User: The target is isoform 6 of leucine-rich repeat-containing protein 51.

Target sequence: MVEFQPSVTDLVNEEPRTGLRPLKRSKSGKSLTQSLWLNNNVLNDLRDFNQVASQLLEHPENLAWIDLSFNDLTSIDPVLTTFFNLSVLYLHGNSIQRLGEVNKLAVLPRLRSLTLHGNPMEEEKGYRQYVLCTLSRITTFDFSGVTKADRTTAEVWKRMNIKPKKAWTKQNTL

Starting minibinder: SEFDVITLPFPASISPEELERQVSEIHKAWQERAKRPNLRLFVALIPYPGGSADLAILTRPLN

Co-folded model of the target and the binder:
């Protein structure tokens, strides 16, 4: 325990300011942000995503905004559901194939803003209606606010096109 | 746990189109410079309140 250079450590870290400017980095040098933008990375999978997040961020568990737009993702990776504070997720401009991928995101308790346009799944019938009825908490979808009328339209569409899971399950088990 | 990381300050007021172009050029430059067909590369933007950001380039050889 012989080397003490507190002034060197202080010079590397930004000094906090009274109430006006949050610190950008911890003493470890990792970022204190809650946002990670990986748009335009030509990613076809999210292998190593947790390692990237933990190497860059002091508190990766606090991630609230992930931008993965304009990559080559073909599915929604379950790794994203492990970020329970996630509020904003951009996935537009990828190669996500099926509407059913959206079901994976339903477990995220704080997700309020999602983009999925520019994926093959957008071509499926009932695209917006399916997403809105599956993700009842989002308030913005594809950069457009979700209105009460949108919710009503999605619910009508669901009743006409998709068997309710609860009713179907009861019929099959009883 | 073995990504090499380079972090640079990034202009906060860049347009989305220019950001896309610059990220694409970084990917091209690093693949050409590394001369490795199996390089794992991430170009991350880390935004901060007030509109500033850091650009982080993470690289690792694939095993």
């Amino acid at each position: 325990m012989v080397e003490f250079q507190p002034s060197v450590t202080d010079l590397v870290n930004e000094e906090p300011r009274t109430g006006l400017r949050p610190l950008k980095r911890s003493k470890s040098g990792k970022s204190l942000t809650q946002s990670l933008w990986l748009n335009n990375n030509v990613l076809n999978d999210l292998r190593d995503f947790n390692q990237v997040a933990s190497q860059l961020l002091e508190h990766p568990e606090n991630l609230a905004w992930i931008d993965l737009s304009f990559n080559d993702l073909t599915s929604i990776d379950p790794v994203l559901t492990t970020f329970f504070n996630l509020s904003v997720l951009y996935l537009h401009g990828n190669s996500i194939q099926r509407l059913g991928e959206v079901n994976k995101l339903a477990v995220l308790p704080r997700l309020r803003s999602l983009t999925l346009h520019g994926n093959p799944m957008e071509e499926e019938k009932g695209y917006r209606q399916y997403v809105l009825c599956t993700l009842s908490r989002i308030t913005t979808f594809d950069f457009s606010g979700v209105t009460k009328a949108d919710r009503t339209t999605a619910e009508v569409w669901k009743r006409m096109n998709i068997k309710p899971k609860k009713a179907w399950t009861k019929q099959n088990t009883l | 746990s073995e990504f090499d990381v380079i972090t640079l300050p990034f202009p906060a007021s860049i347009s989305p189109e220019e950001l896309e172009r610059q990220v694409s050029e970084i990917h091209k430059a690093w693949q050409e410079r590394a001369k490795r067909p199996n390089l794992r590369l991430f170009v991350a933007l880390i935004p901060y309140p007030g509109g500033s950001a850091d650009l982080a380039i993470l690289t690792r050889p694939l095993n």

Advisor: Every change in binding described here is a prediction, as is every structure; none is a measurement.

User: What does Ser1→Met do to the binder?

Advisor: It ranks about the same, so the starting design remains the parent, the best design so far. The backbone of Ser1, in a loop, hydrogen-bonds to target Gln51, whereas Met1 only grazes that residue. The bond appears dispensable.

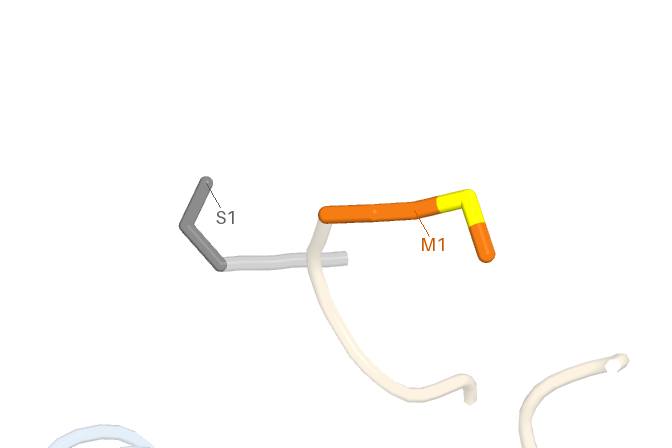
Ser1→Met, with the old side chain gray and the new one orange; target residues, blue in close-ups, are too distant to appear here. Each close-up shows one of several predicted models, with close polar atoms joined by dashes; the text goes by what most predictions agree on, which may be fewer bonds.

User: How about Phe42→Asp/Leu62→Tyr?

Advisor: The pair ranks far lower and is dropped. Phe42, on the binder's second strand, rests against target Leu38, Leu43, Asp48 and Val52, while loop residue Leu62 just brushes target Arg47. The variant cannot be placed reliably. A charge in that largely hydrophobic patch is the likely problem, though this trial does not separate the mutations.

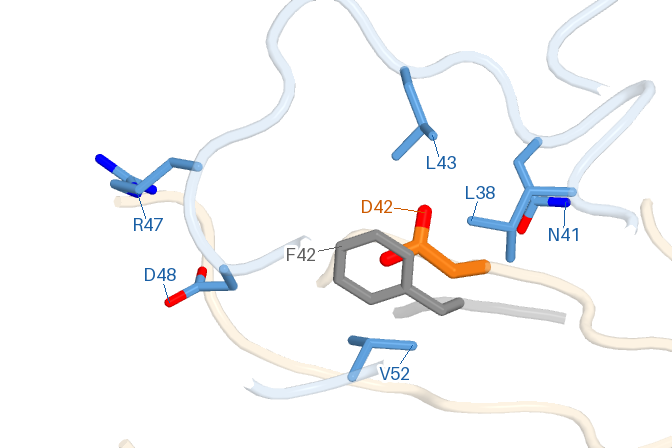
Phe42→Asp overlaid on the parent's pose, among target Leu38, Leu43, Asp48 and Val52.

User: And Phe3→Tyr/Val43→Glu/Leu45→Phe/Asp54→Leu?

Advisor: This also ranks far lower, so the parent stays. In the parent, loop residue Phe3 lies against target Asp48, Gln51 and Val52. On the strands, Val43 and Leu45 make backbone hydrogen bonds to target Asn41 and Trp37 respectively, and Asp54 forms a salt bridge with target Arg25. Leucine cannot keep that bridge, but with no dependable pose for the variant, no single mutation can be blamed.

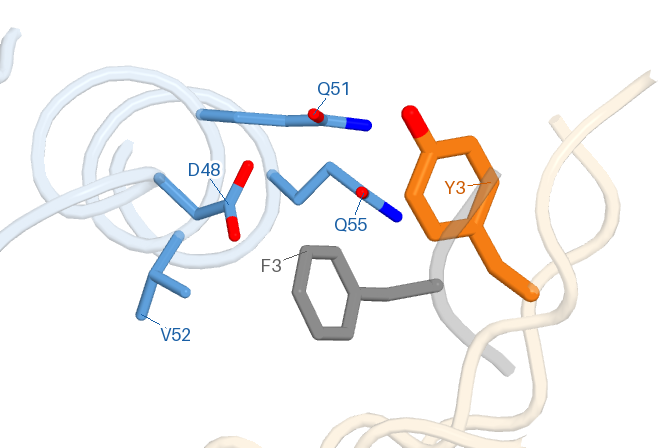
Phe3→Tyr overlaid on the parent's pose, near target Asp48, Gln51, Val52 and Gln55.

User: What happens with Phe42→Asn?

Advisor: It ranks far lower and is discarded. The binding arrangement becomes uncertain even though asparagine is neutral. This suggests that target Leu38, Leu43 and Val52 need a large hydrophobic partner, which a small polar amide cannot supply.

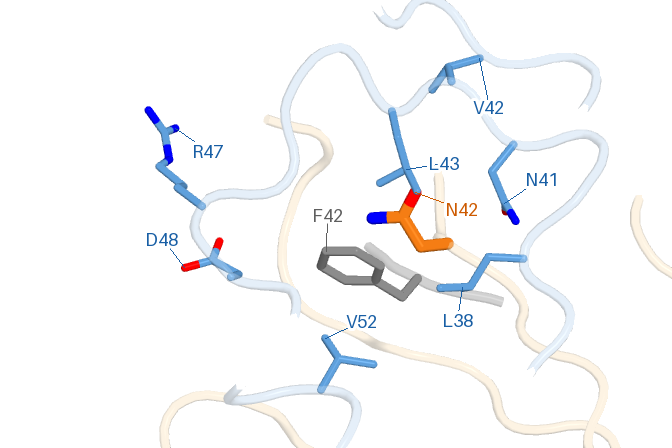
Phe42→Asn with target Leu38, Leu43, Asp48 and Val52.

User: How does Glu2→Asp/Phe42→Asp fare?

Advisor: Far lower than the parent, which is kept. Glu2, in a loop, only skims target Gln51 and Gln55, so shortening it probably matters less than losing the Phe42 ring. No trustworthy pose emerges, as with the earlier polar replacements at position 42.

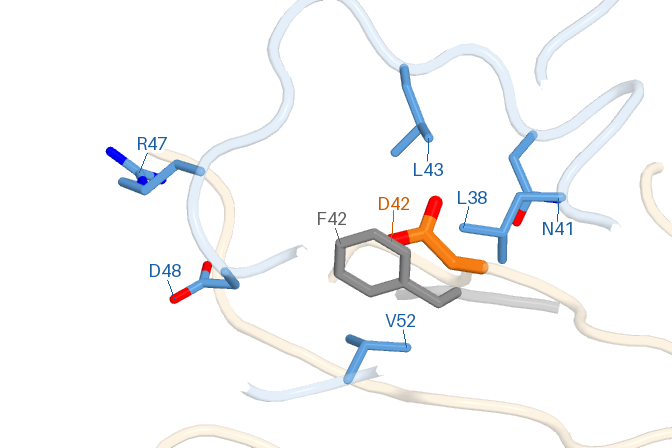
Phe42→Asp superposed on the parent's pose, beside target Leu38, Leu43, Asp48 and Val52.

User: What about Glu2→Ser/Pro49→Val?

Advisor: This ranks higher and becomes the parent. The two loop positions explain little: Ser2 skims the same glutamines as Glu2, and Val49 just reaches target Arg17 where Pro49 had no lasting contact. The binder shifts, however. Its Ala44 meets target Leu38, and its His27 gains packing and a hydrogen bond with target Asn40, which its Glu20 leaves. The new seating may account for the gain.

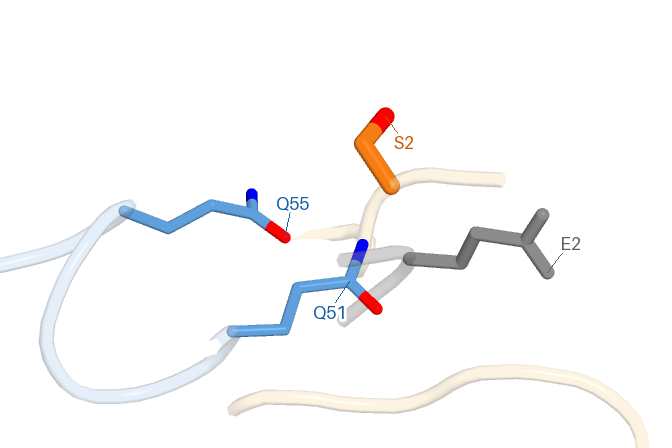
Glu2→Ser beside target Gln51 and Gln55, with the old binder overlaid on the new pose.

User: What does Ile46→Leu do?

Advisor: The design ranks far lower, so isoleucine stays. Ile46, on the second strand, sits against target Ser31, Thr33 and Leu56, and the leucine variant has no reliable placement. Both side chains are hydrophobic and differ only in branching, so the contacts do not explain so large a fall.

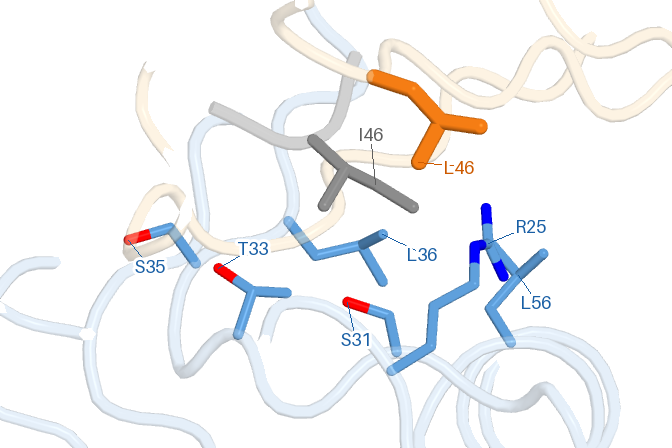
Ile46→Leu overlaid on the parent's pose, near target Ser31, Thr33, Leu36 and Leu56.

User: And Glu17→Asp?

Advisor: It ranks far lower and is not kept. Neither acid at this position in the binder's helix makes a lasting target contact. The binder adopts a different pose, for reasons the local contacts do not reveal.

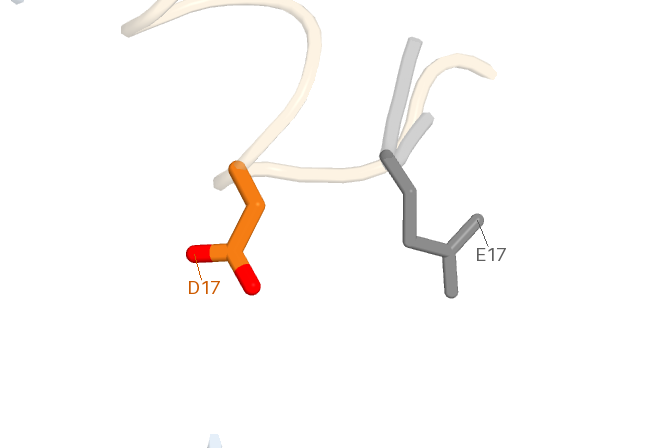
Glu17→Asp, with the old binder overlaid on the new pose and no target residue near enough to draw.

User: How about Leu45→Asp/Val49→Ile/Gly50→Tyr/Gly51→Tyr?

Advisor: These rank far lower together, leaving the parent in place. Leu45 both pairs its backbone with target Trp37 and leans on it, while binder positions 49 to 51 hardly engage the target. The variant's pose is unresolved. Aspartate may suit tryptophan poorly, or replacing flexible glycines may strain the turn into the third strand; the trial cannot distinguish these.

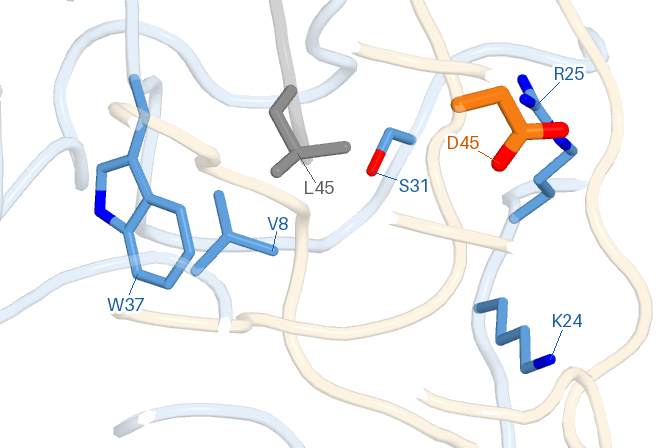
Leu45→Asp overlaid on the parent's pose, with target Lys24, Arg25 and Trp37.

User: What comes of His27→Arg?

Advisor: It ranks higher and is carried forward. In the binder's helix, His27 hydrogen-bonds to the backbone of target Asn40. Arg27 still lies against Asn40 but bonds to the backbone of target Asn39, plausibly helped by its longer reach. The binder also shifts, bringing its Ala44 against target Leu36 and its Val49 against target Pro22, so part of the benefit may be indirect.

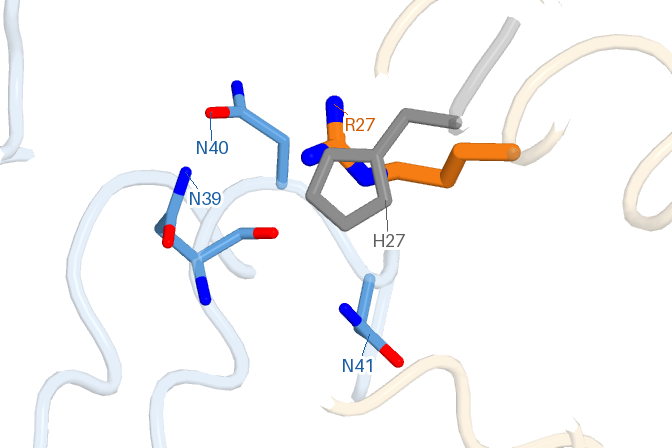
His27→Arg beside target Asn39, Asn40 and Asn41.

User: And Gln22→Arg/Ile46→Leu/Leu58→Val/Arg60→Lys?

Advisor: The rank is essentially unchanged, and the parent stands. Helix position 22 makes no lasting contact either way. Leu46 keeps target Thr33 and Leu36 but loses Ser31. On the third strand, Val58 still covers target Val52 and Leu56, and Lys60 retains the salt bridge to target Asp48 without the hydrogen bond to Gln51. Leucine at 46 is tolerated here, so its effect seems to depend on the surrounding sequence.

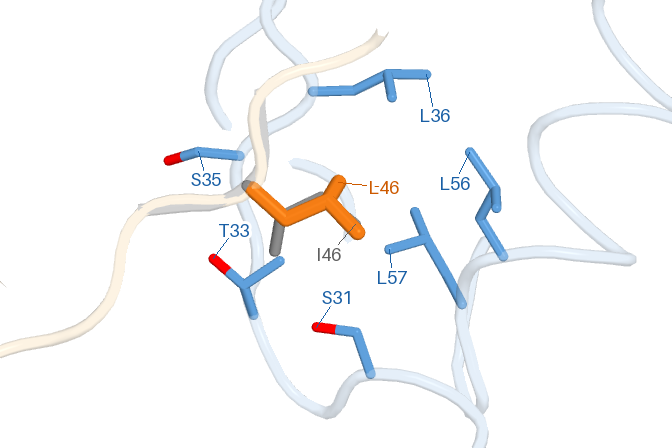
Ile46→Leu near target Ser31, Thr33, Leu36 and Leu56, with the old binder overlaid on the new pose.

User: What about Ser2→Glu/Pro37→Glu/Ile46→Leu/Val49→Pro?

Advisor: This combination ranks higher and is the new parent. Positions 2 and 49 regain their starting residues: Glu2 now settles against target Gln55, which serine only skimmed, while Pro49 gives up target Pro22. Leu46 keeps target Thr33 and Leu36 and trades polar Ser31 for hydrophobic Leu56, plausibly a better match. Binder helix position 37 has no lasting contact before or after. No mutation can take the credit alone.

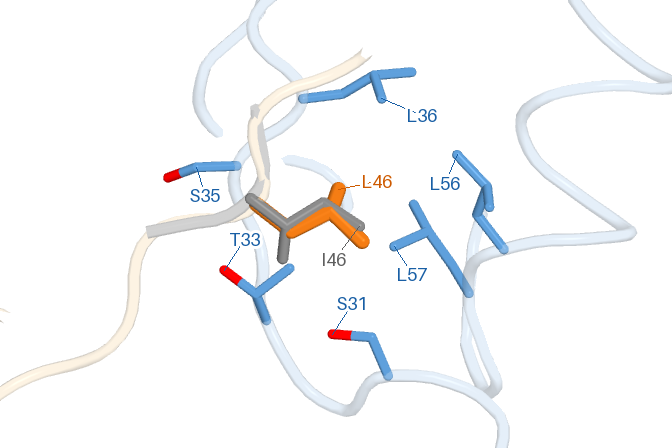
Ile46→Leu among target Ser31, Thr33, Leu36 and Leu56.

User: How does Phe3→Leu/Leu41→Ser compare?

Advisor: It ranks about level and is not adopted. Leu3 loses the ring's contacts with target Asp48 and Val52, but lies against Gln51 and Gln55 and keeps its backbone hydrogen bond to Gln55. Strand position 41 only brushes target Asn41 and Leu43 with either side chain. An aromatic ring at position 3 therefore seems optional.

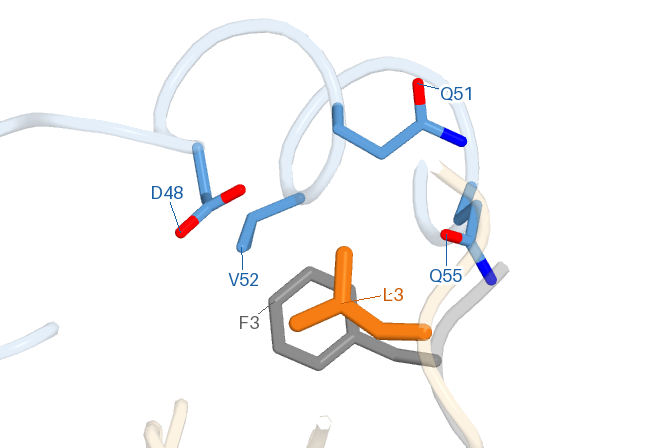
Phe3→Leu with target Asp48, Gln51, Val52 and Gln55.

User: And Val43→Ile/Asp54→Glu?

Advisor: The ranking hardly moves, so the parent is retained. Ile43 keeps the hydrogen bond to target Asn41, which uses the binder's backbone. Glu54 is longer than aspartate but carries the same charge and preserves the salt bridge to target Arg25.

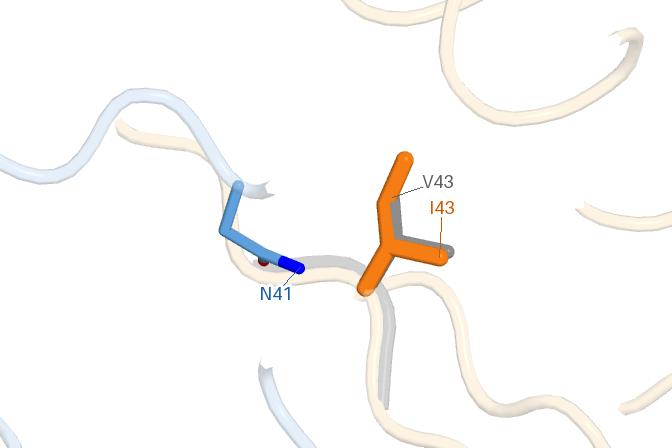
Val43→Ile beside target Asn41.

User: What does Ala56→Val do?

Advisor: It makes no real difference to the rank, and alanine stays. Either residue on the third strand touches target Leu56, so the extra bulk finds no new partner. Elsewhere, binder Ala44 loses contact with target Leu38.

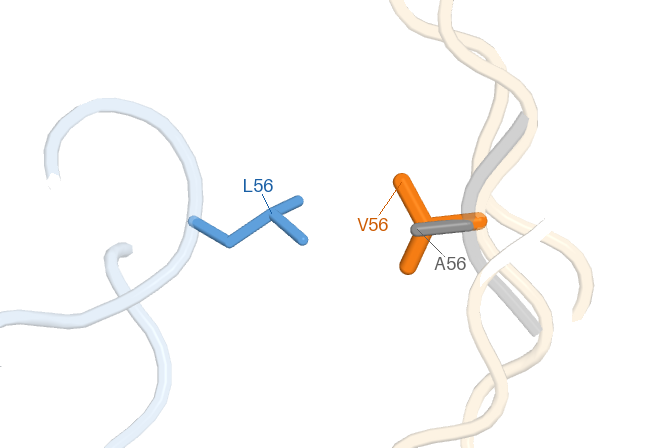
Ala56→Val beside target Leu56.

User: How about Phe3→Met/Arg40→Ser/Val43→Lys/Leu45→Glu?

Advisor: The variant ranks far lower and is set aside. Arg40, on the second strand, forms salt bridges with target Asp45 and Asp48, whereas Ser40 holds no lasting contact. Met3 keeps target Asp48 and Val52 but loses Gln51 and Gln55. Lys43 and Glu45 preserve their backbone bonds, yet the pose shifts and binder Arg27 and Gln31 let go of target Asn40. The lost salt bridges are a plausible cause, though not an isolated one.

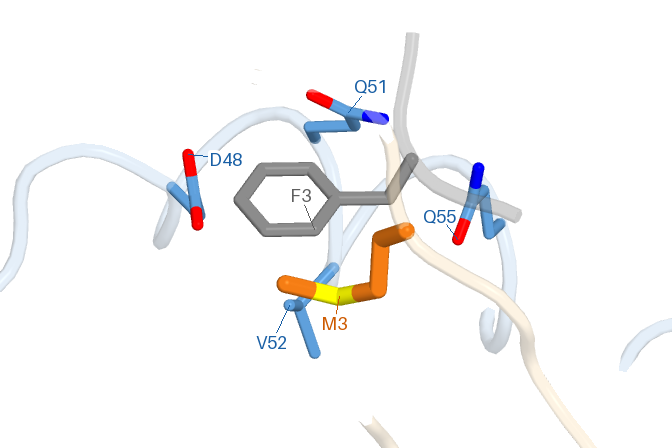
Phe3→Met near target Asp48, Gln51, Val52 and Gln55.

User: Which design is best overall?

Advisor: The one carrying His27→Arg/Pro37→Glu/Ile46→Leu relative to the start. It ranks far higher than the starting design, and its interface is predicted with confidence.

Its sequence: SEFDVITLPFPASISPEELERQVSEIRKAWQERAKRENLRLFVALLPYPGGSADLAILTRPLN

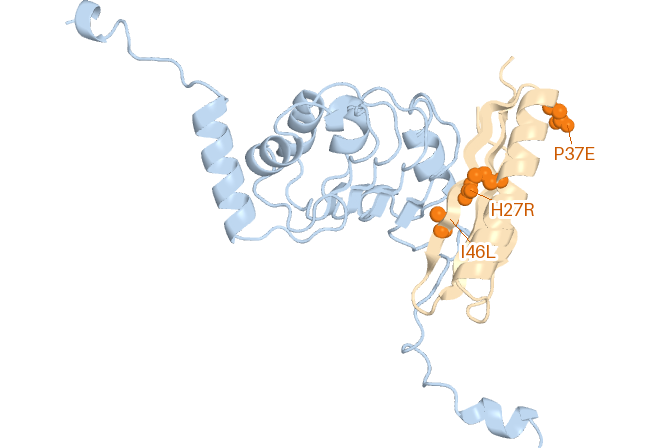
The whole complex, with the target pale blue, the binder pale orange and side chains that differ from the start as orange spheres.

User: What does this target want from a binder?

Advisor: The predictions favor an interface built on the binder's second strand, with backbone hydrogen bonds from positions 43, 45 and 47 to target Asn41, Trp37 and Thr33. The clearest side-chain preference is a large hydrophobic group, Phe42, against target Leu38, Leu43 and Val52. Nonpolar residues at binder positions 3, 45, 46, 56 and 58 extend the packing, with some latitude in size at 3, 56 and 58. Whether leucine suits position 46 depends on context.

Around that core, they favor Arg27 near target Asn39 and Asn40, along with complementary charges: Arg40 facing target Asp45 and Asp48, a basic residue at 60 facing Asp48, and an acid at 54 facing target Arg25. They disfavor small polar or acidic residues at 42. Charges at 43 or 45 and the loss of Arg40 also look risky, although those appear only alongside other mutations.